The target is the Hpt protein from Pseudodesulfovibrio.

Target sequence: MKRFQVMIDADLQPILPRYFEIRWEELRQMEEAAGKGDGEMLRTLGHRLKGTGSSYGFRRLTELGAAIEDAGQAVDIKGAAGLIAEVRQYLEHVDIIFGSQD

Starting nanobody (VHH) sequence: EVQLVESGGGLVQAGGSLRLFCAASGFTLSDRMTAWLRQAPGKRREWVALIAALGETEYAKSVKDRFTISRDNAKNTVSLQMNSLKPEDTAIYFCAKLMVEGDSSYLSWGQGTQVTVSS

Modelled complex:
């Protein structure tokens, strides 16, 4: 089982439950879109994951979002499904370490 | 280096409105999350509103439907429109920008602007 450690400013602690709640719902939507073969929805959801990953400093989510966006654009549903599975692994195994840097 | 300067604070009667501004220099606000936080005397600092890189917004329940965060990318500013102000909104309001270094993130803070709501 692979763990992903991310250090986050302690002042952001109150918003992280809401942040991850939304990511779990978007993951469900990605799984549904992949099941339907909906490349455009995958592109849209991937783009959003990339943006929210980068916005909050979650590098792995940013990378996966970009890759899902590209797979959706190319209508590579099988590739997207594999990437979506990696998003699930990340969300299940990310460890948040809270700190303050000056 | 990053600088954030808040403005627009002041004294206002309950039920009134204020608009806060946060101007950034040394970086672009649109690449990461920007937030407003506030701290009332004797209380913990609390998150108020945020705007993500793609423009998505979130609000604390205590201010939802009364406050609106927005970003002007051309001016590199973020603002907070505060309507229907209550005495419990009295606080120092801070603009904060998420900074990322490797696998760590932290908030870069402005100096704050005082908002005082009188009854």
């Amino acid at each position: 089982m692979k763990r992903f450690q991310v250090m986050i400013d302690a002042d952001l602690q109150p918003i992280l439950p809401r942040y991850f709640e939304i990511r779990w719902e978007e993951l469900r939507q990605m799984e549904e879109a992949a099941g339907k073969g909906d490349g455009e929805m995958l592109r849209t959801l991937g783009h959003r994951l990339k943006g929210t990953g980068s916005s909050y400093g979650f590098r792995r989510l940013t990378e996966l979002g970009a890759a899902i966006e590209d797979a959706g654009q190319a209508v590579d549903i099988k590739g997207a499904a594999g990437l979506i599975a990696e998003v699930r692994q990340y969300l299940e195994h990310v460890d948040i370490i809270f700190g303050s840097q000056d | 280096e990053v600088q954030l300067v808040e403005s627009g604070g002041g004294l206002v009667q309950a039920g009134g409105s204020l608009r806060l501004f946060c101007a950034a220099s040394g970086f672009t606000l649109s690449d990461r999350m920007t937030a407003w936080l506030r701290q009332a005397p004797g209380k913990r600092r609390e998150w108020v509103a945020l705007i993500a890189a793609l423009g998505e917004t979130e609000y604390a329940k205590s201010v939802k439907d009364r406050f609106t965060i927005s970003r002007d990318n051309a001016k590199n500013t973020v603002s907070l429109q505060m309507n229907s102000l209550k005495p419990e909104d009295t606080a120092i309001y801070f603009c904060a920008k998420l900074m990322v270094e490797g696998d760590s993130s932290y908030l870069s803070w402005g100096q704050g602007t005082q908002v005082t709501v009188s009854s």

All structures and binding outcomes described here are computed predictions, and none has been measured.

The first trial is A52→L in the binder's CDR2 (numbering is sequential along each chain), and it scores level with the starting design, which remains the incumbent. Alanine only grazes target S55 and Y56, whereas leucine rests against both. Binder W47 gains contact with target P14, but binder M33 loses a hydrogen bond to target S55 and binder A53 loses its packing there, so gains and losses may cancel.

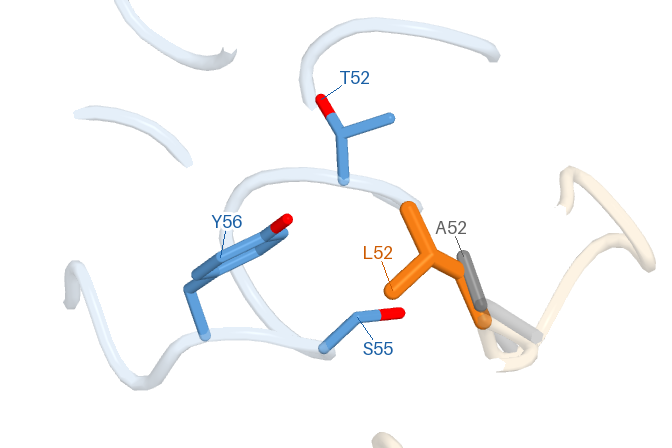
A52→L is shown with the old side chain in gray, the new one in orange, and target T52, S55 and Y56 in blue. Each close-up shows one of several predicted models, with close polar atoms joined by dashes; the description keeps to bonds found in a majority of the models.

R32→K, in CDR1, is predicted to be tolerated, with no advantage, and is not kept. Arginine lies against target S55 and hydrogen-bonds to the backbone of target S54. Lysine touches both serines without that bond, which suggests the bond is replaceable.

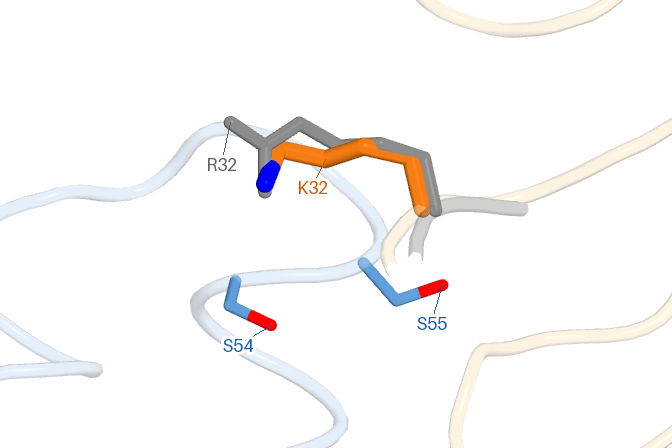
R32→K is shown beside target S54 and S55.

With L107→K in CDR3, the modelled interface deteriorates sharply. Leucine contacts target D9 and L12 and makes a backbone hydrogen bond to D9, while the lysine variant cannot be placed reliably on the target. Putting a charge beside the nonpolar L12 may cost more than the nearby aspartate can repay.

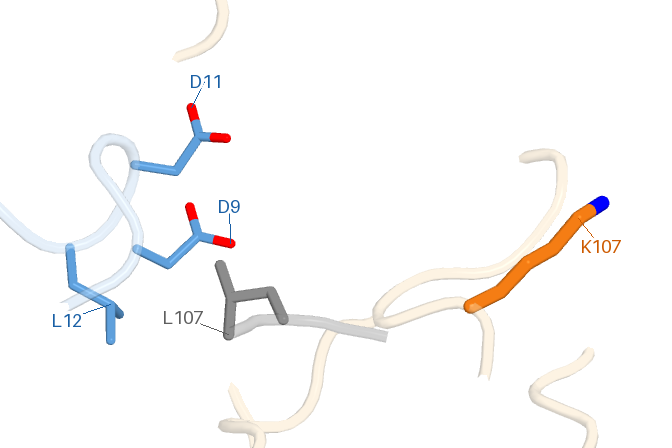
L107→K is laid onto the earlier design's pose, near target D9, D11 and L12.

M33→D, in CDR1, scores far below the incumbent. Methionine nestles against target L12 and Y56 while its backbone hydrogen-bonds to target S55. Aspartate yields no dependable binding arrangement, plausibly because a short, charged side chain gives up water without covering this hydrophobic patch.

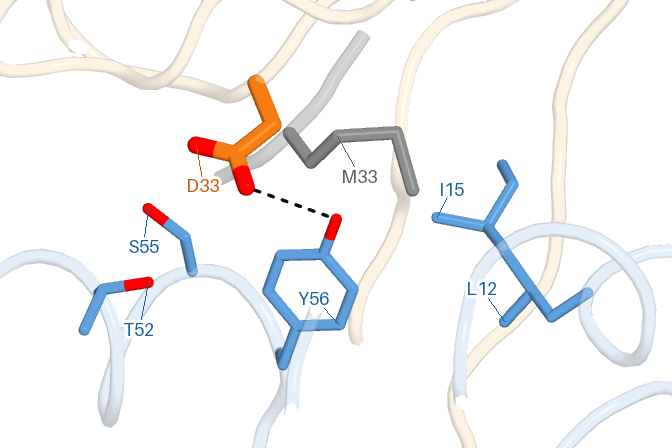
M33→D appears among target L12, I15, T52, S55 and Y56.

The CDR3 mutation S105→I leaves the score about where it was, so serine stays. Both residues pair through their backbones with M7 and D9 of a target strand. Isoleucine adds contact with target V6, I8, G57 and F58, and binder W47 reaches target P14. Losses elsewhere may offset this: binder M33 leaves target L12, binder S104 leaves target M7, and binder L107 loses its hydrogen bond to target D9.

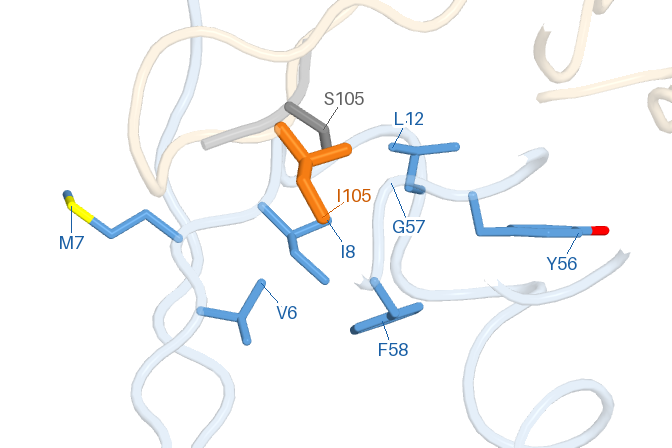
S105→I is drawn with target V6, M7, I8, L12, Y56, G57 and F58.

D103→S, also in CDR3, underperforms in silico. The aspartate makes a backbone-to-backbone hydrogen bond with target M7, and the serine variant has no trustworthy docked structure. Serine could in principle make the same bond, so that contact alone does not explain the decline.

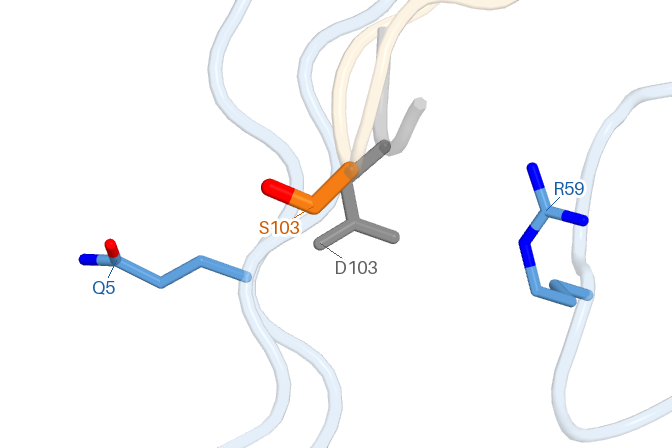
D103→S is shown near target Q5 and R59.

A52→D scores far above the incumbent and takes its place. Like alanine, aspartate only brushes target S55 and Y56, and it now skims target T52 as well. The clearer change is nearby, where binder E56 gains a salt bridge to target R48. The aspartate may therefore act indirectly, favoring a CDR2 arrangement that brings those opposite charges together.

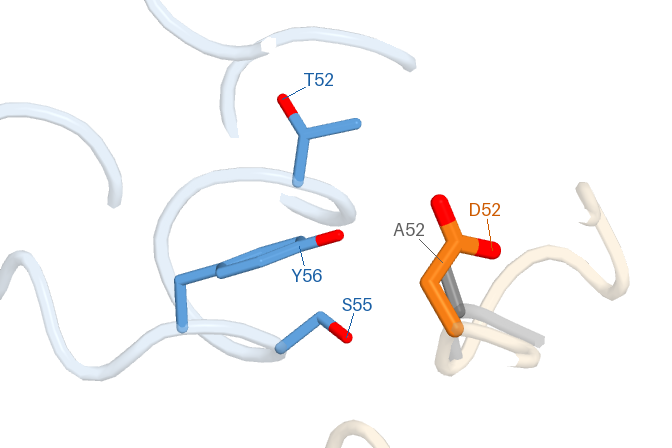
A52→D is shown facing target T52, S55 and Y56.

G102→I, in CDR3, is inferior by the score to the new incumbent. Neither residue holds a steady contact with the target, so the interface offers no direct explanation. One possibility is that the loop needs backbone angles that glycine adopts more easily than a branched residue.

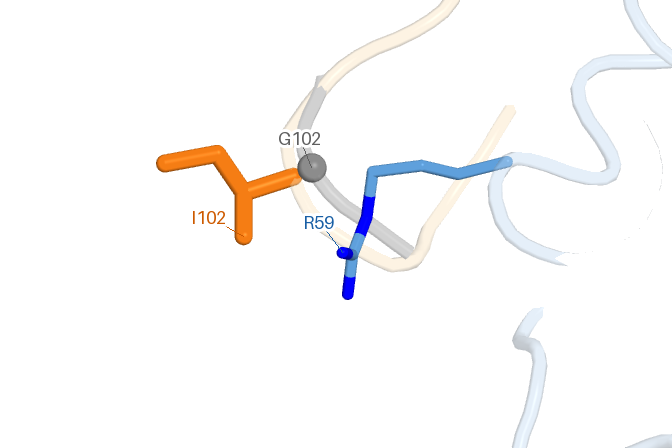
G102→I is drawn with target R59.

D31→E makes no appreciable difference in silico and is not carried forward. Either acid at this CDR1 position barely reaches target S54 and S55, so the extra methylene appears to find nothing useful.

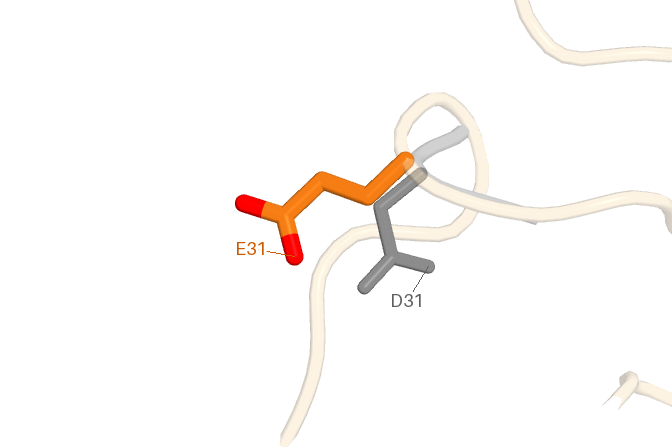
D31→E is shown with no target residue close enough to draw.

M33→F is predicted to be severely damaging. Phenylalanine retains the contacts with target L12 and Y56 and the backbone hydrogen bonds to target S55, and binder R32 even gains packing against that serine. These contacts do not account for the drop, though a rigid ring may fit the space less comfortably than a flexible aliphatic chain.

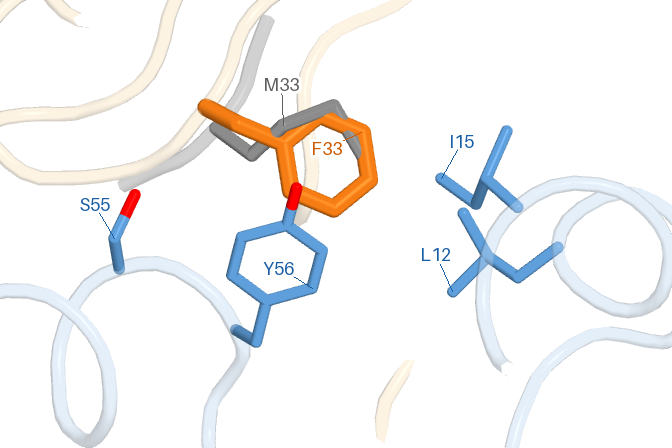
M33→F appears among target L12, I15, S55 and Y56.

D52→H underperforms the incumbent by a wide margin in silico. Histidine presses against target T52, S55 and Y56, which aspartate only skims, and hydrogen-bonds to Y56. Binder L54, E56 and L98 gain contacts with target H47, R48 and L12, respectively. However, binder L37 parts from target D11, and binder D103 loses a salt bridge to target R59. The ring may shift the whole binder, or the missing negative charge may itself matter.

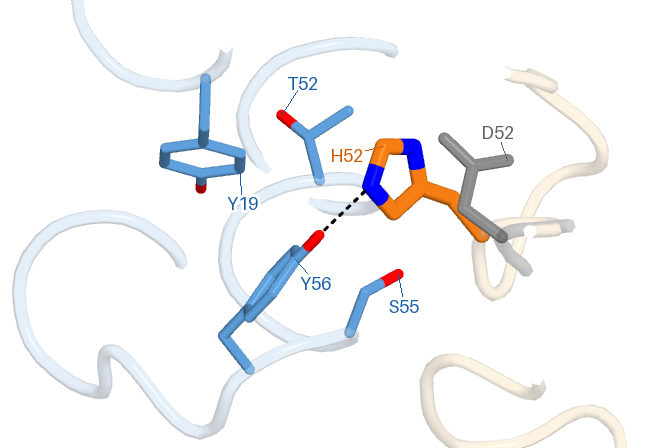
D52→H is shown with target Y19, T52, S55 and Y56.

The modelled interface also deteriorates badly with M33→H. Where methionine covers target L12 and Y56, histidine gives no reliable complex to inspect. A polar ring is probably a poor match for this patch, in keeping with the results for aspartate and phenylalanine.

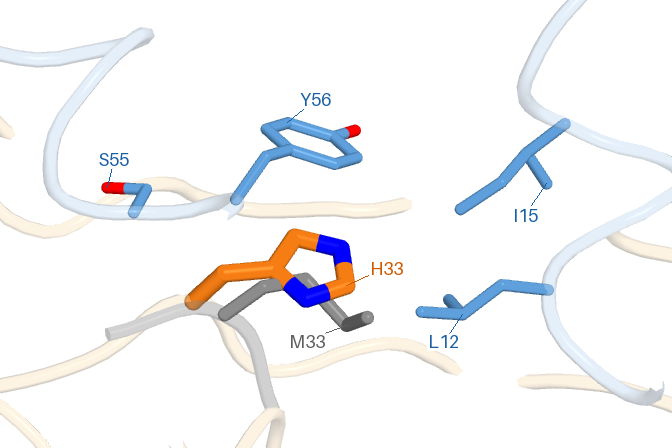
M33→H is drawn beside target L12, I15, S55 and Y56.

M33→L outperforms the incumbent in silico and is carried forward alongside D52. Leucine keeps the contacts with target L12 and Y56 and the backbone-to-backbone bond with target S55, although another hydrogen bond to that serine goes. Since no contact is added, the likely benefit is fit: leucine is aliphatic like methionine, but has less flexibility to lose on binding.

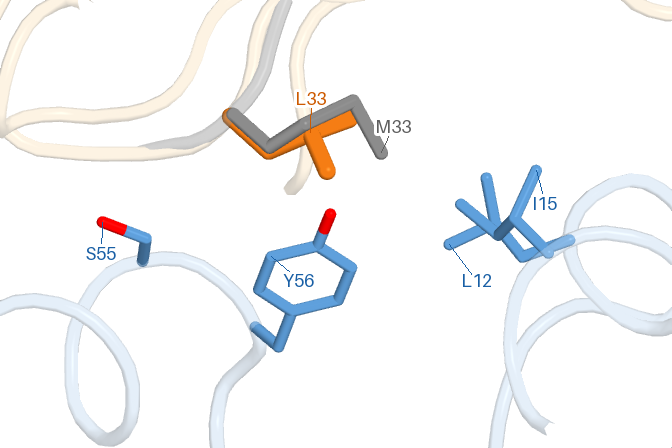
M33→L is shown with target L12, I15, S55 and Y56.

S105→L scores far below this incumbent. The backbone pairing with target M7 and D9 survives, leucine reaches target V6 and I8, and binder L33 gains a hydrogen bond to target S55. Meanwhile, binder L37, V100 and L107 lose their packing against target D11, G57 and D9, respectively. As with isoleucine, added bulk seems to be paid for elsewhere. The heavier cost here could reflect leucine's shape or the changed incumbent.

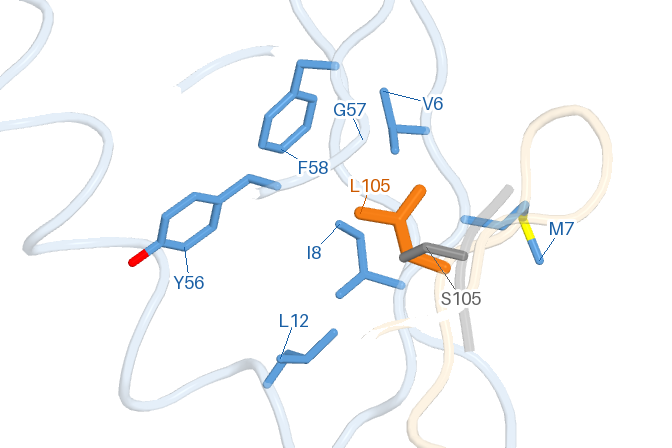
S105→L appears among target V6, M7, I8, L12, Y56, G57 and F58.

With R32→G the modelled interface improves, and glycine joins L33 and D52 in the incumbent. Arginine's hydrogen bond to the backbone of target S54 disappears, leaving only a faint contact with target S55. Binder L33 trades its backbone bond to that residue for packing against it, and binder L98 takes over from L107 in contacting target L12. Removing the side chain may let CDR1 and its neighbors settle more favorably.

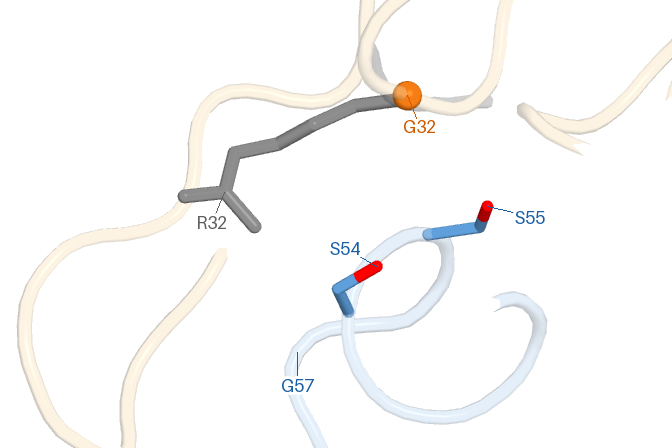
R32→G is shown near target S54, S55 and G57.

G32→F is predicted to be damaging. Glycine lies just within reach of target S55, whereas phenylalanine makes no lasting contact with the target. The ring apparently offers nothing in exchange for glycine's small size and backbone freedom.

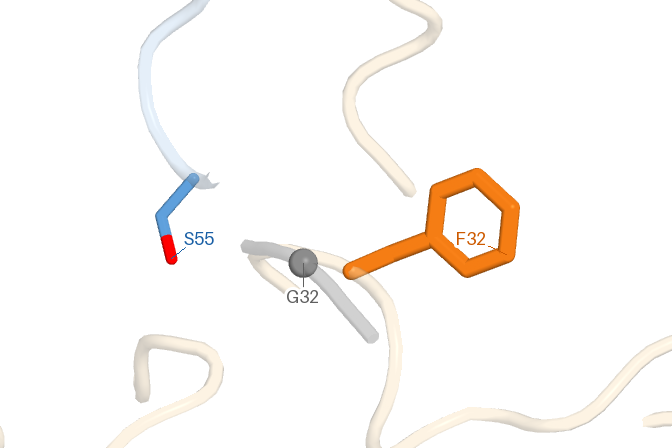
G32→F is drawn with target S55.

D52→H, now tried with G32 and L33 in place, is again far inferior by the score. Aspartate's light touch on target T52 and S55 becomes close contact with both and with target Y56, including a hydrogen bond to the tyrosine. Binder L54 moves from target R48 to H47, and binder E56 meets target T52 while approaching the like charge of target E26. Binder L37 once more loses target D11, supporting the inference that histidine's local contacts come at the expense of the wider interface.

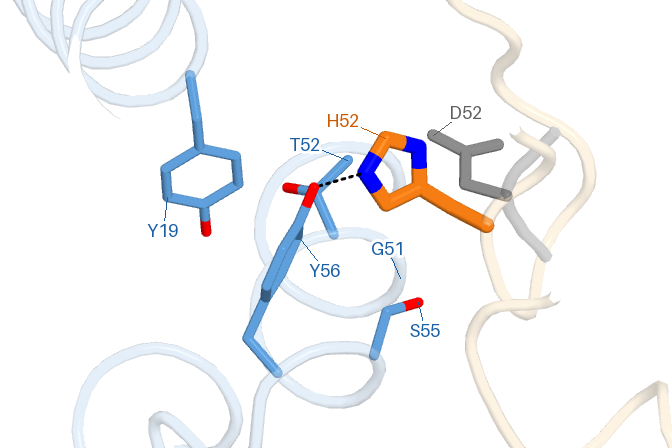
D52→H appears among target Y19, G51, T52, S55 and Y56.

S104→L, in CDR3, scores below the incumbent. Leucine lies against target M7, which serine hardly reaches, and binder D103 gains contact with target V6. The added contacts look reasonable chemically and leave the decline unexplained.

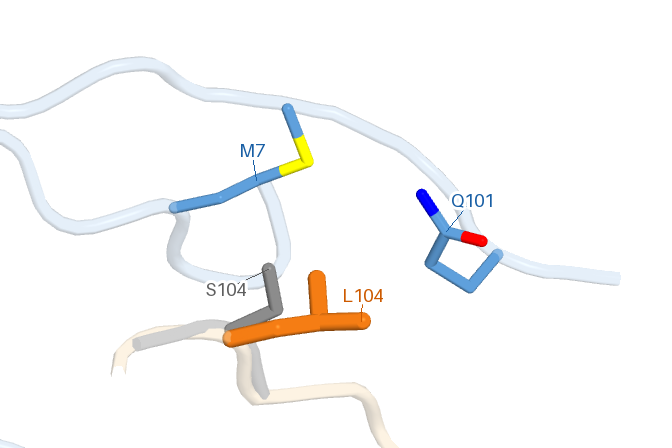
S104→L is shown beside target M7 and Q101.

L54→G, in CDR2, is predicted to be strongly damaging. Leucine rests on R48 and G51 of a target helix, and glycine keeps no steady contact there. Because target G51 has no side chain, it probably leaves a hollow that leucine fills and a second glycine cannot.

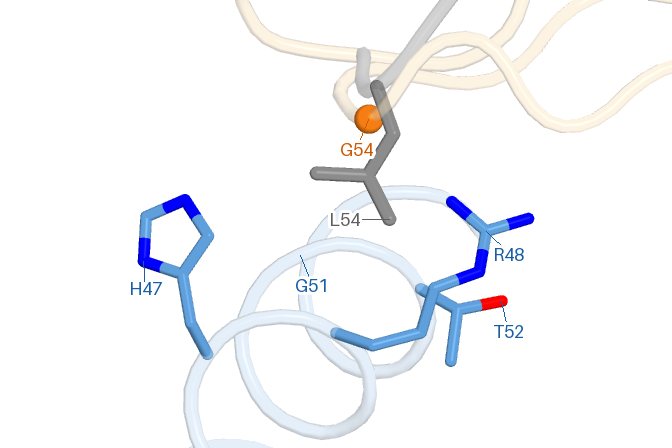
L54→G is drawn with target H47, R48, G51 and T52.

The best design overall carries R32→G/M33→L/A52→D. It scores far above the starting nanobody, and its interface is predicted with confidence.

Final sequence: EVQLVESGGGLVQAGGSLRLFCAASGFTLSDGLTAWLRQAPGKRREWVALIDALGETEYAKSVKDRFTISRDNAKNTVSLQMNSLKPEDTAIYFCAKLMVEGDSSYLSWGQGTQVTVSS

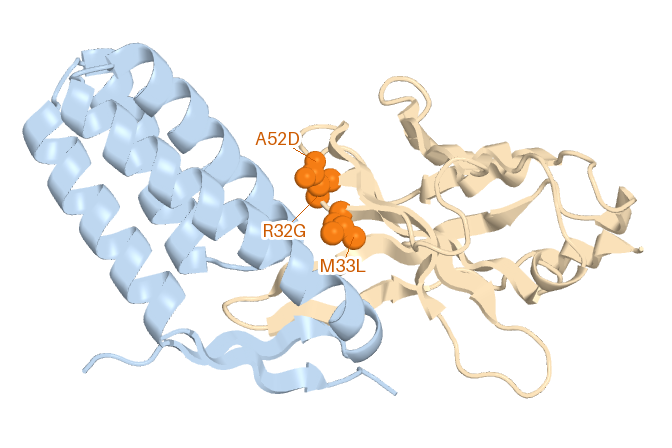
The whole final complex is shown with the target in pale blue, the binder in pale orange, and the side chains that differ from the start as orange spheres.

Against this target, the predictions favor an aliphatic residue at binder position 33, next to target S55 and Y56, with leucine the best of those tried. They favor glycine at binder position 32 and aspartate at 52, although neither makes much direct contact. Binder L54 is worth keeping over target R48 and G51, as is binder L107 beside target D9. In CDR3, the models pair the backbones of D103 and S105 with the target strand at M7 and D9, and favor retaining D103 while leaving G102, S104 and S105 small.

Predicted salt bridges surround these contacts, joining binder R45, E56, E58 and D103 to target D11, R48, R18 and R59, respectively. Binder W47 and L50 cover target I15, binder L98 meets target L12 and Y56, and binder L37 and W109 lie against target D11. Apart from D103, these binder positions are untested by mutation.

The predictions argue against an acid or a ring at binder position 33, histidine at 52, glycine at 54, leucine at 105 and lysine at 107. They also give little reason to add bulk merely to gain contacts, since larger side chains at binder positions 52, 104 and 105 touch more of the target without ever scoring above the incumbent.